The target is protein FAM136A from Strongyloides: MEKAQQRMTESMEEFIDEIDRKYLRRIKKEMFDCSSRCLDDRSLKRTETESCIESCSSSIEMAQKYFNKELGTLGEQLNRCVMSGYDKTVQKYGEPKNNEEAKKIQKLMETQVTNCVNDHIALLPNIEKKFVNDLYNKLK

The starting binder is a nanobody, numbered sequentially along its chain: QVQLVESGGGLVQAGGSLRLSCAASGFFISFWSVYWYRQAPGKEREWVAAISAFGNKTEYADSVKGRFTISRDNAKNTVYLQMNSLKPEDTAVYYCYVKSSSGYWGQGTQVTVSA

Modelled complex:
Amino acid sequence: MEKAQQRMTESMEEFIDEIDRKYLRRIKKEMFDCSSRCLDDRSLKRTETESCIESCSSSIEMAQKYFNKELGTLGEQLNRCVMSGYDKTVQKYGEPKNNEEAKKIQKLMETQVTNCVNDHIALLPNIEKKFVNDLYNKLK
Amino acid sequence: QVQLVESGGGLVQAGGSLRLSCAASGFFISFWSVYWYRQAPGKEREWVAAISAFGNKTEYADSVKGRFTISRDNAKNTVYLQMNSLKPEDTAVYYCYVKSSSGYWGQGTQVTVSA
């Protein structure tokens, strides 16, 4: 469980870092350029300037919301994969009645959890591809 | 079995600090946004802070902005709330919440700030 959790965390961190390099830095640069133009507009009151700057972040917020939704969907799928493996293991070896039996079930599940994690890590490129088609290309 | 367990609450004098933890088990917390809520006696539960799954974007209620910091350690499957410059008005039961399709709440941890 701990090794599979670390693998999932590392893969997620790498994915997020790659999305930032490929797409989000450009969106963030455009947000800052937009904010700079807000500050140049000497006709705005102080509160209007703050509102102008706040509105410059809509694209980065949309991208973040998109990924939060897609990662949540992936998380639900991974959880179902792990729970299916647990149910099959319990059906084969019986319900654990104490901590020792629970640890045995967890150990028997180690390969199944690793396979679930690897299968769902493999879907991350599909999430990237969908983001580009559904949102990123339309922001330009 | 999905479970969220808060810890780190207690009694502290005004101006003090506490760090709350929300430890998840039975699922990978890295996929979901995590929220802290609090509920003072006789009041409705109110949102305090949030951290997103993607990008670790943080948001705070105006009443705690600048004093509280939410963070996550996905390797430990845990989210934290660092509370500094505590006020008696911060006295409440603090709950973590994971926004999944079903939504999961912790049991809560009591924070009491004395004058």

All structures here are predicted, and every verdict on binding is computed from their interfaces rather than measured.

The first mutant carries Phe31→Gln in the binder's CDR1 loop, where the phenylalanine ring lies against target Met8, Met12, Leu71, Leu74, Gly75 and Leu78. Predicted binding is greatly reduced. The mutant cannot be placed reliably on the target, so its contacts are unknown. A polar amide is probably a poor substitute for a large ring among these greasy side chains. The starting design remains the baseline, the best design so far, on which each new mutant is built.

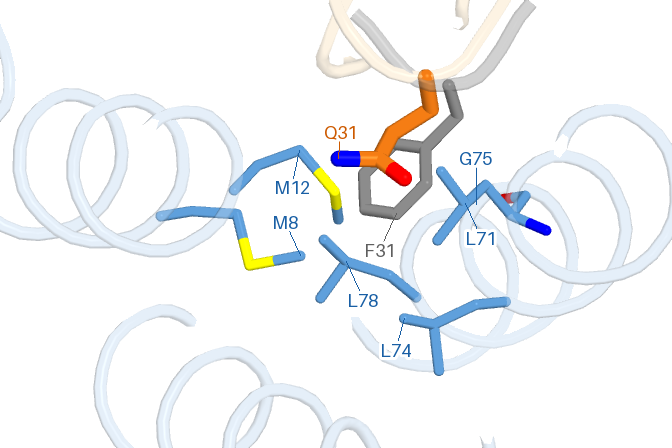
Phe31→Gln is shown with the old side chain in gray, the new one in orange, and target Met8, Met12, Leu71, Leu74, Gly75 and Leu78 in blue. The close-ups each come from a single predicted structure, whose polar contacts are dashed; the text follows the consensus of the predictions, so the two can differ.

Phe31→Asp replaces the same ring, on the same target patch, with a short acidic side chain. This mutant is expected to be a far weaker binder. Again no dependable binding pose emerges. Burying a carboxylate means stripping away its water, and this nonpolar patch likely offers nothing in return.

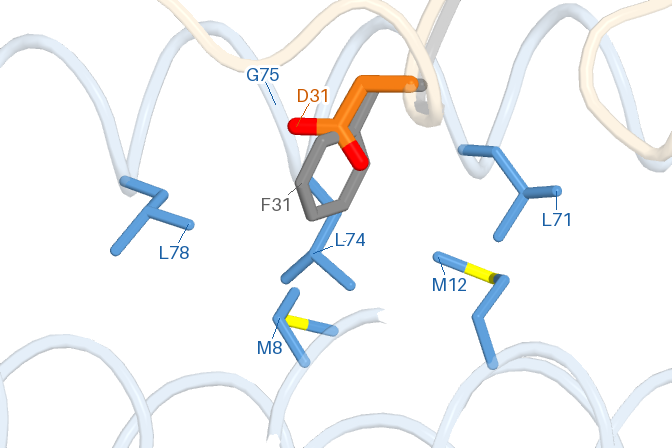
Phe31→Asp is overlaid on the baseline's pose, beside target Met8, Met12, Leu71, Leu74, Gly75 and Leu78.

In CDR3, Ser100→Thr adds a methyl group to a residue that only grazes target Glu76. Predicted binding is improved, and this mutant becomes the baseline. Threonine touches Glu76 just as lightly, while binder Phe54 gains packing against target Asn68. The branched side chain may steady the loop, but the local contacts do not explain the gain.

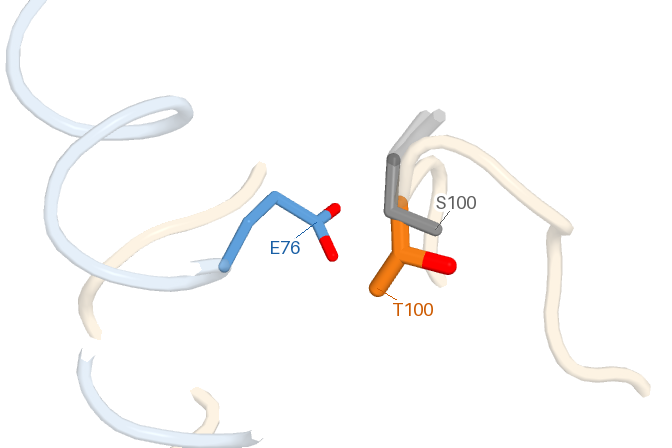
Ser100→Thr is shown with target Glu76.

Gly26→Asp puts a charge at a CDR1 position that has no lasting contact with the target. The substitution is expected to reduce affinity and is dropped. The aspartate brushes target Asn79, and binder Phe28 picks up target Met1. Glycine allows backbone shapes that other residues resist, so the cost may lie in the loop's conformation.

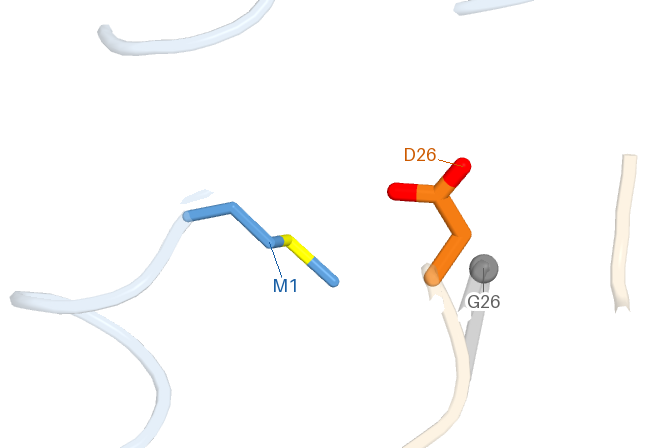
Gly26→Asp is shown with target Met1.

Trp32→Phe shrinks a CDR1 aromatic that rests on target Gly72, Gly75 and Glu76. The result is expected to be a stronger binder, and Phe32 joins Thr100 in the baseline. The smaller ring reaches the same target residues, although binder Phe54 loses its packing with target Asn68. Glycines leave a flat stretch on a helix, and a phenyl ring may fit this one more comfortably than the bulkier indole.

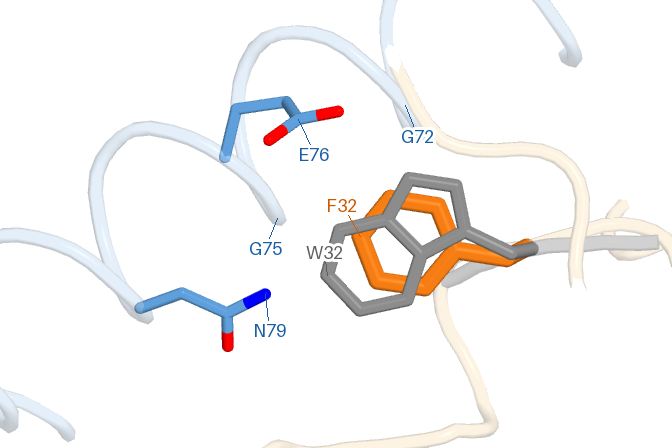
Trp32→Phe appears beside target Gly72, Gly75, Glu76 and Asn79.

Ser30→Trp, also in CDR1, enlarges a residue that makes only glancing contact with target Met8. Predicted binding is reduced, so serine stays. The tryptophan settles against target Met12 and Ile16, binder Phe28 gains a backbone hydrogen bond to target Asn79, and binder Phe54 trades target Ile19 for Asn68. A backbone hydrogen bond between binder Asn74 and target Gln5 disappears. The large ring may crowd Phe54, which also uses target Ile16: new contacts can come at the expense of existing ones.

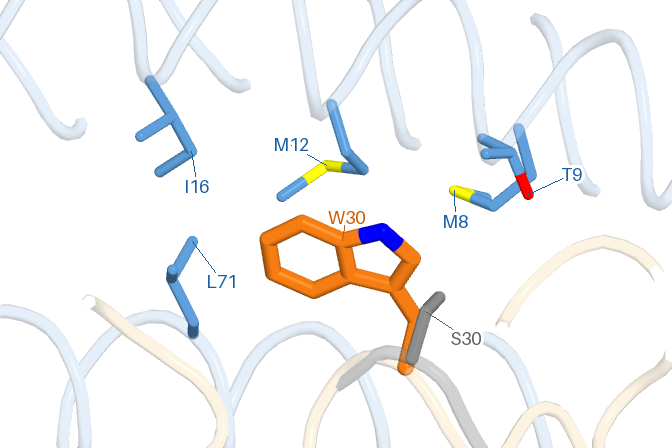
Ser30→Trp is shown among target Met8, Thr9, Met12, Ile16 and Leu71.

Ile29→Met alters a neighboring CDR1 residue that does not consistently touch the target. Predicted binding is essentially unchanged, and the baseline stands. Methionine finds no steady partner either, which probably explains the tolerance. Binder Phe27 gains packing and Phe28 a backbone hydrogen bond, both with target Asn79, to no evident benefit.

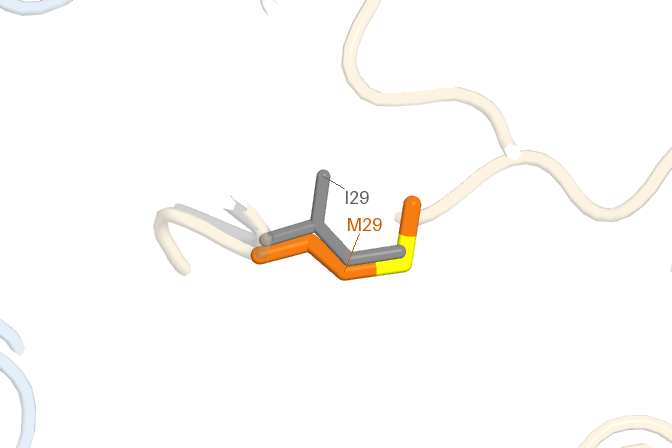
Ile29→Met is shown with no target residue near enough to draw.

Ser101→Glu changes a CDR3 residue that hydrogen-bonds to target Glu76 through both backbone and side chain. Little change in affinity is expected, and serine is retained. The backbone bond survives, while the side-chain bond gives way to packing that brings the two negative charges close. The backbone interaction may be what matters most here, or the packing may offset the repulsion.

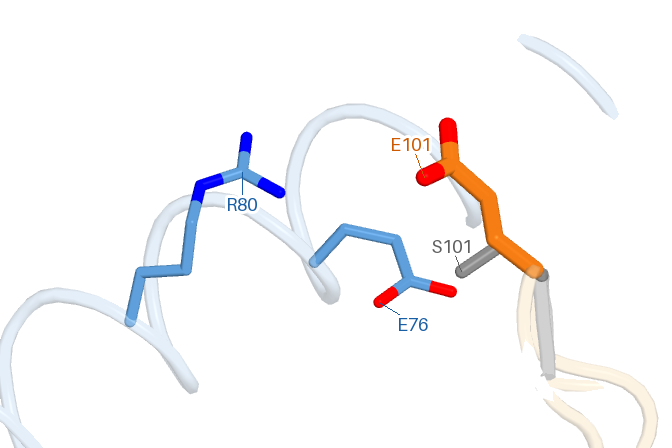
Ser101→Glu is shown with target Glu76 and Arg80.

Ser30→Met puts a flexible, nonpolar chain in place of the serine that skims target Met8. This leaves predicted binding about the same, and the mutant is set aside. Methionine lies against target Met8 and Thr9, and binder Phe54 regains packing with target Asn68. A slender chain seems to fit where tryptophan disturbs its neighbors, though it adds little by itself.

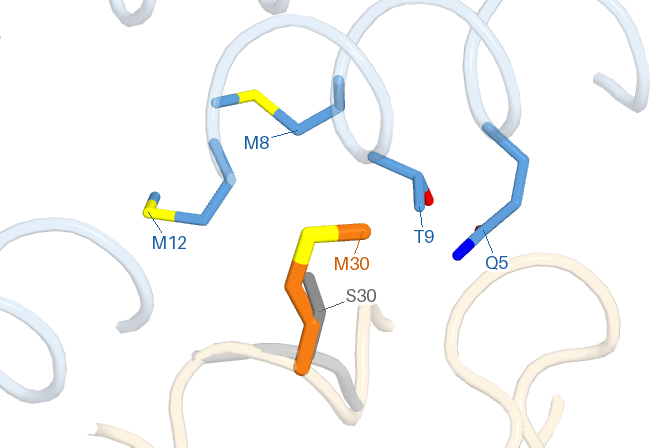
Ser30→Met appears with target Gln5, Met8, Thr9 and Met12.

In CDR2, Gly55→Thr adds a branched side chain where glycine lightly touches target Ile16. The substitution is expected to reduce affinity sharply and is discarded. No trustworthy pose is available to show why. Threonine may clash with the target or distort the turn that presents the adjacent binder Phe54.

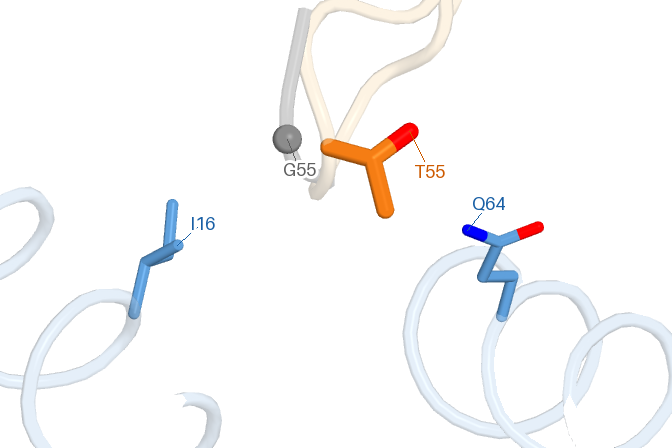
Gly55→Thr is overlaid on the baseline's pose, near target Ile16 and Gln64.

The next mutant combines Phe31→Glu in CDR1 with Ala53→Asp and Lys57→Gln in CDR2. In the baseline, Phe31 occupies the target's methionine and leucine patch, Ala53 makes a backbone hydrogen bond to target Asn68, and Lys57 just reaches target Gln64. Predicted binding is severely reduced, and none of the three is kept. The complex is too uncertain to assign contacts. Given the earlier Phe31 mutants, losing that ring could be enough, but the effects of the CDR2 substitutions cannot be separated out.

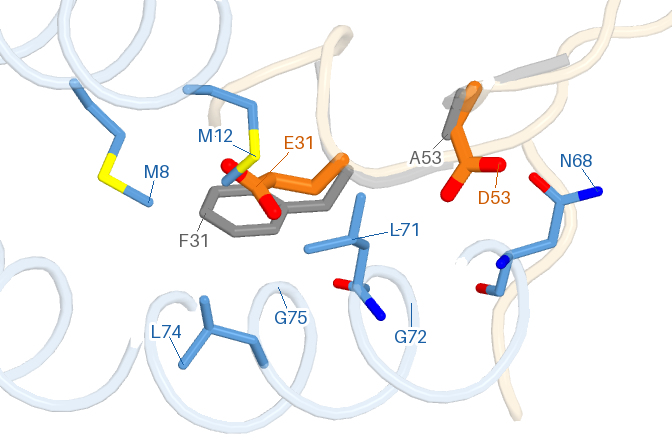
Phe31→Glu and Ala53→Asp are shown with target Met8, Met12, Asn68, Leu71, Gly72, Leu74 and Gly75.

Another combination joins Ser30→Met and Ser33→Asp in CDR1 with Ala53→Pro in CDR2. The serines graze target Met8 and Asn68, respectively, and the alanine has its backbone hydrogen bond to Asn68. Together the substitutions are expected to enhance affinity, and all three enter the baseline. Met30 rests on target Met8 and Thr9, while Asp33 and Pro53 hold no steady contact.

Elsewhere, binder Gln1, Val2 and Phe27 gain packing with target Tyr86, Met83 and Asn79, respectively. Binder Phe31 loses target Leu71 and Leu74, and binder Phe32 loses target Gly72. This pattern suggests that the nanobody shifts its seat along the helix. Met30 alone made no clear difference, so the gain probably needs at least one of its companions, but no single substitution can be credited.

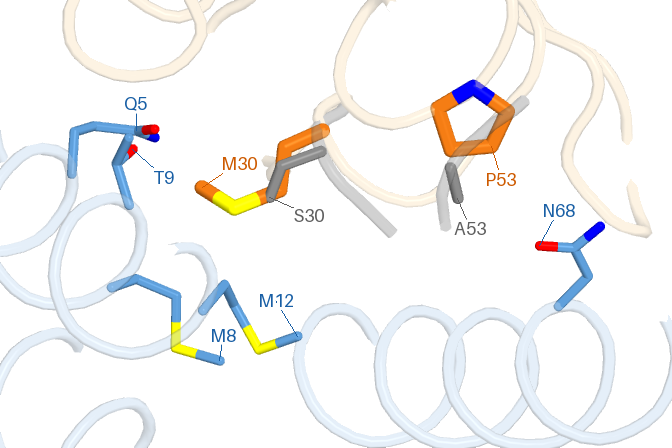
Ser30→Met and Ala53→Pro are shown with target Gln5, Met8, Thr9, Met12 and Asn68.

Gly26→Arg in CDR1 comes next, along with Ser101→Asp and Tyr104→Trp in CDR3. Gly26 now skims target Val82 and Met83, Ser101 hydrogen-bonds to target Glu76, and Tyr104 brushes target Met83. The mutant is expected to be a weaker binder and is not carried forward. Arg26 both hydrogen-bonds to and lies against target Tyr86, and Trp104 presses on Met83. Asp101 keeps the backbone bond but loses the side-chain one, packing its charge close to Glu76. Loss of the glycine, which was also costly in Gly26→Asp, or repulsion at position 101 may outweigh the added contacts, though this mutant isolates neither.

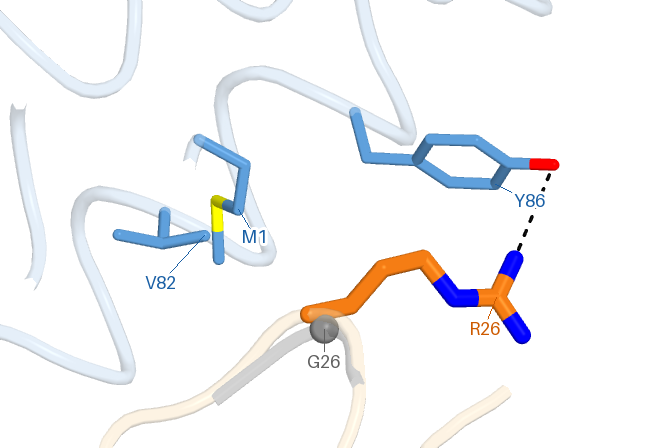
Gly26→Arg appears with target Met1, Val82 and Tyr86.

Ser101→Glu is now tried on the current baseline, where serine still hydrogen-bonds to target Glu76. Once more, predicted binding is effectively unchanged, and serine stays. Glutamate preserves the backbone bond and lies against Glu76 despite their like charges, while binder Met30 extends to target Met12. The repeat supports the idea that the serine hydroxyl is dispensable.

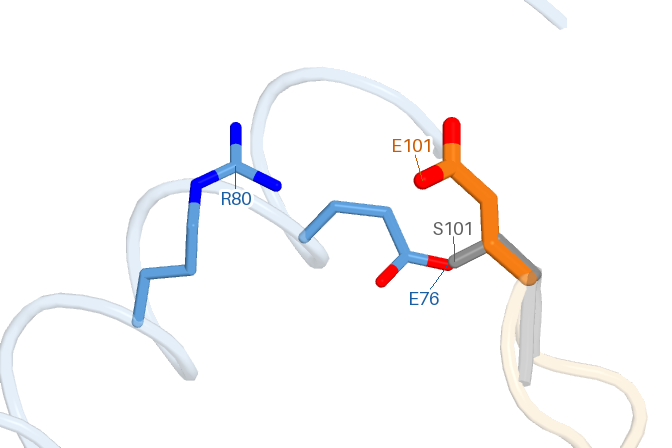
Ser101→Glu is drawn beside target Glu76 and Arg80.

Ser102→Asp adds a charge at the next CDR3 position, which has no regular target partner. Affinity is expected to stay about level, so the baseline holds. Aspartate likewise makes no lasting contact, although binder Tyr104 gains packing with target Met83. The new charge probably remains in water.

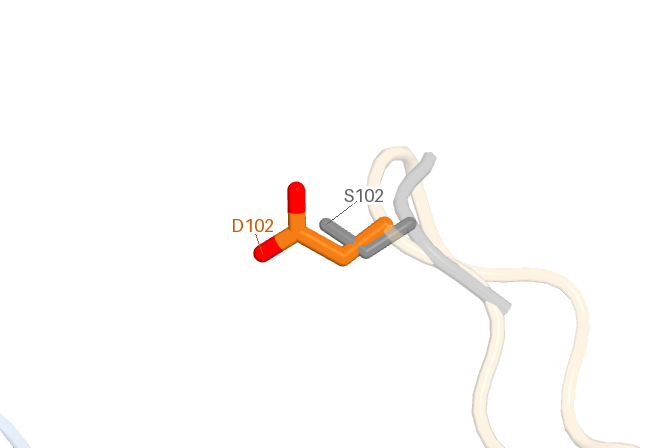
Ser102→Asp is shown with no target residue close enough to include.

Ile29→Met returns on this baseline, with the isoleucine still lacking steady target contact. Predicted binding shows no real change, and the substitution is not adopted. Methionine also stays off the interface, which likely explains the result, while binder Phe28 adds a contact with target Ala4.

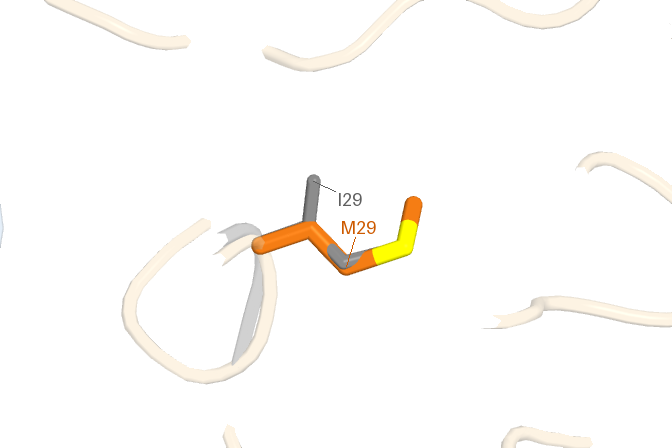
Ile29→Met is shown with no target residue within drawing range.

The best design overall carries Ser30→Met, Trp32→Phe, Ser33→Asp, Ala53→Pro and Ser100→Thr. Its interface is modelled with confidence, and it is expected to be a far stronger binder than the starting nanobody: QVQLVESGGGLVQAGGSLRLSCAASGFFIMFFDVYWYRQAPGKEREWVAAISPFGNKTEYADSVKGRFTISRDNAKNTVYLQMNSLKPEDTAVYYCYVKTSSGYWGQGTQVTVSA

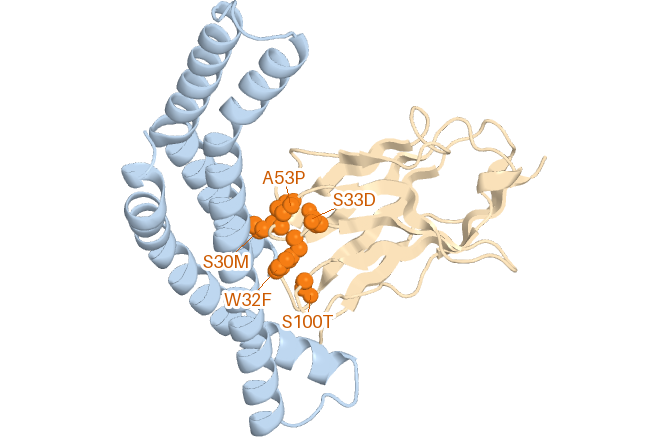
The whole final complex is shown with the target in pale blue, the binder in pale orange, and side chains that differ from the start as orange spheres.

Against this target, the predictions favor a binder that lays nonpolar rings along the helices. Binder Phe31, on target Met8, Met12, Gly75 and Leu78, has the clearest evidence behind it. Binder Phe28 reaches a patch that includes target Leu78, Val82, Val113 and Val117, and binder Phe54 covers target Met12, Ile16 and Leu71, although neither ring is tested by substitution. Phenylalanine is preferred to tryptophan at binder position 32, and threonine to serine at 100. Met30, Asp33 and Pro53 are favored as a set. Position 101 keeps its backbone hydrogen bond to target Glu76 with every side chain tried, and serine and glutamate serve about equally well.

The predictions argue against polar or acidic replacements for binder Phe31, against tryptophan's bulk at position 30, and for leaving the glycines at 26 and 55 in place. The substitutions tried at positions 29 and 102, which lack steady target contact, are tolerated but bring no predicted gain.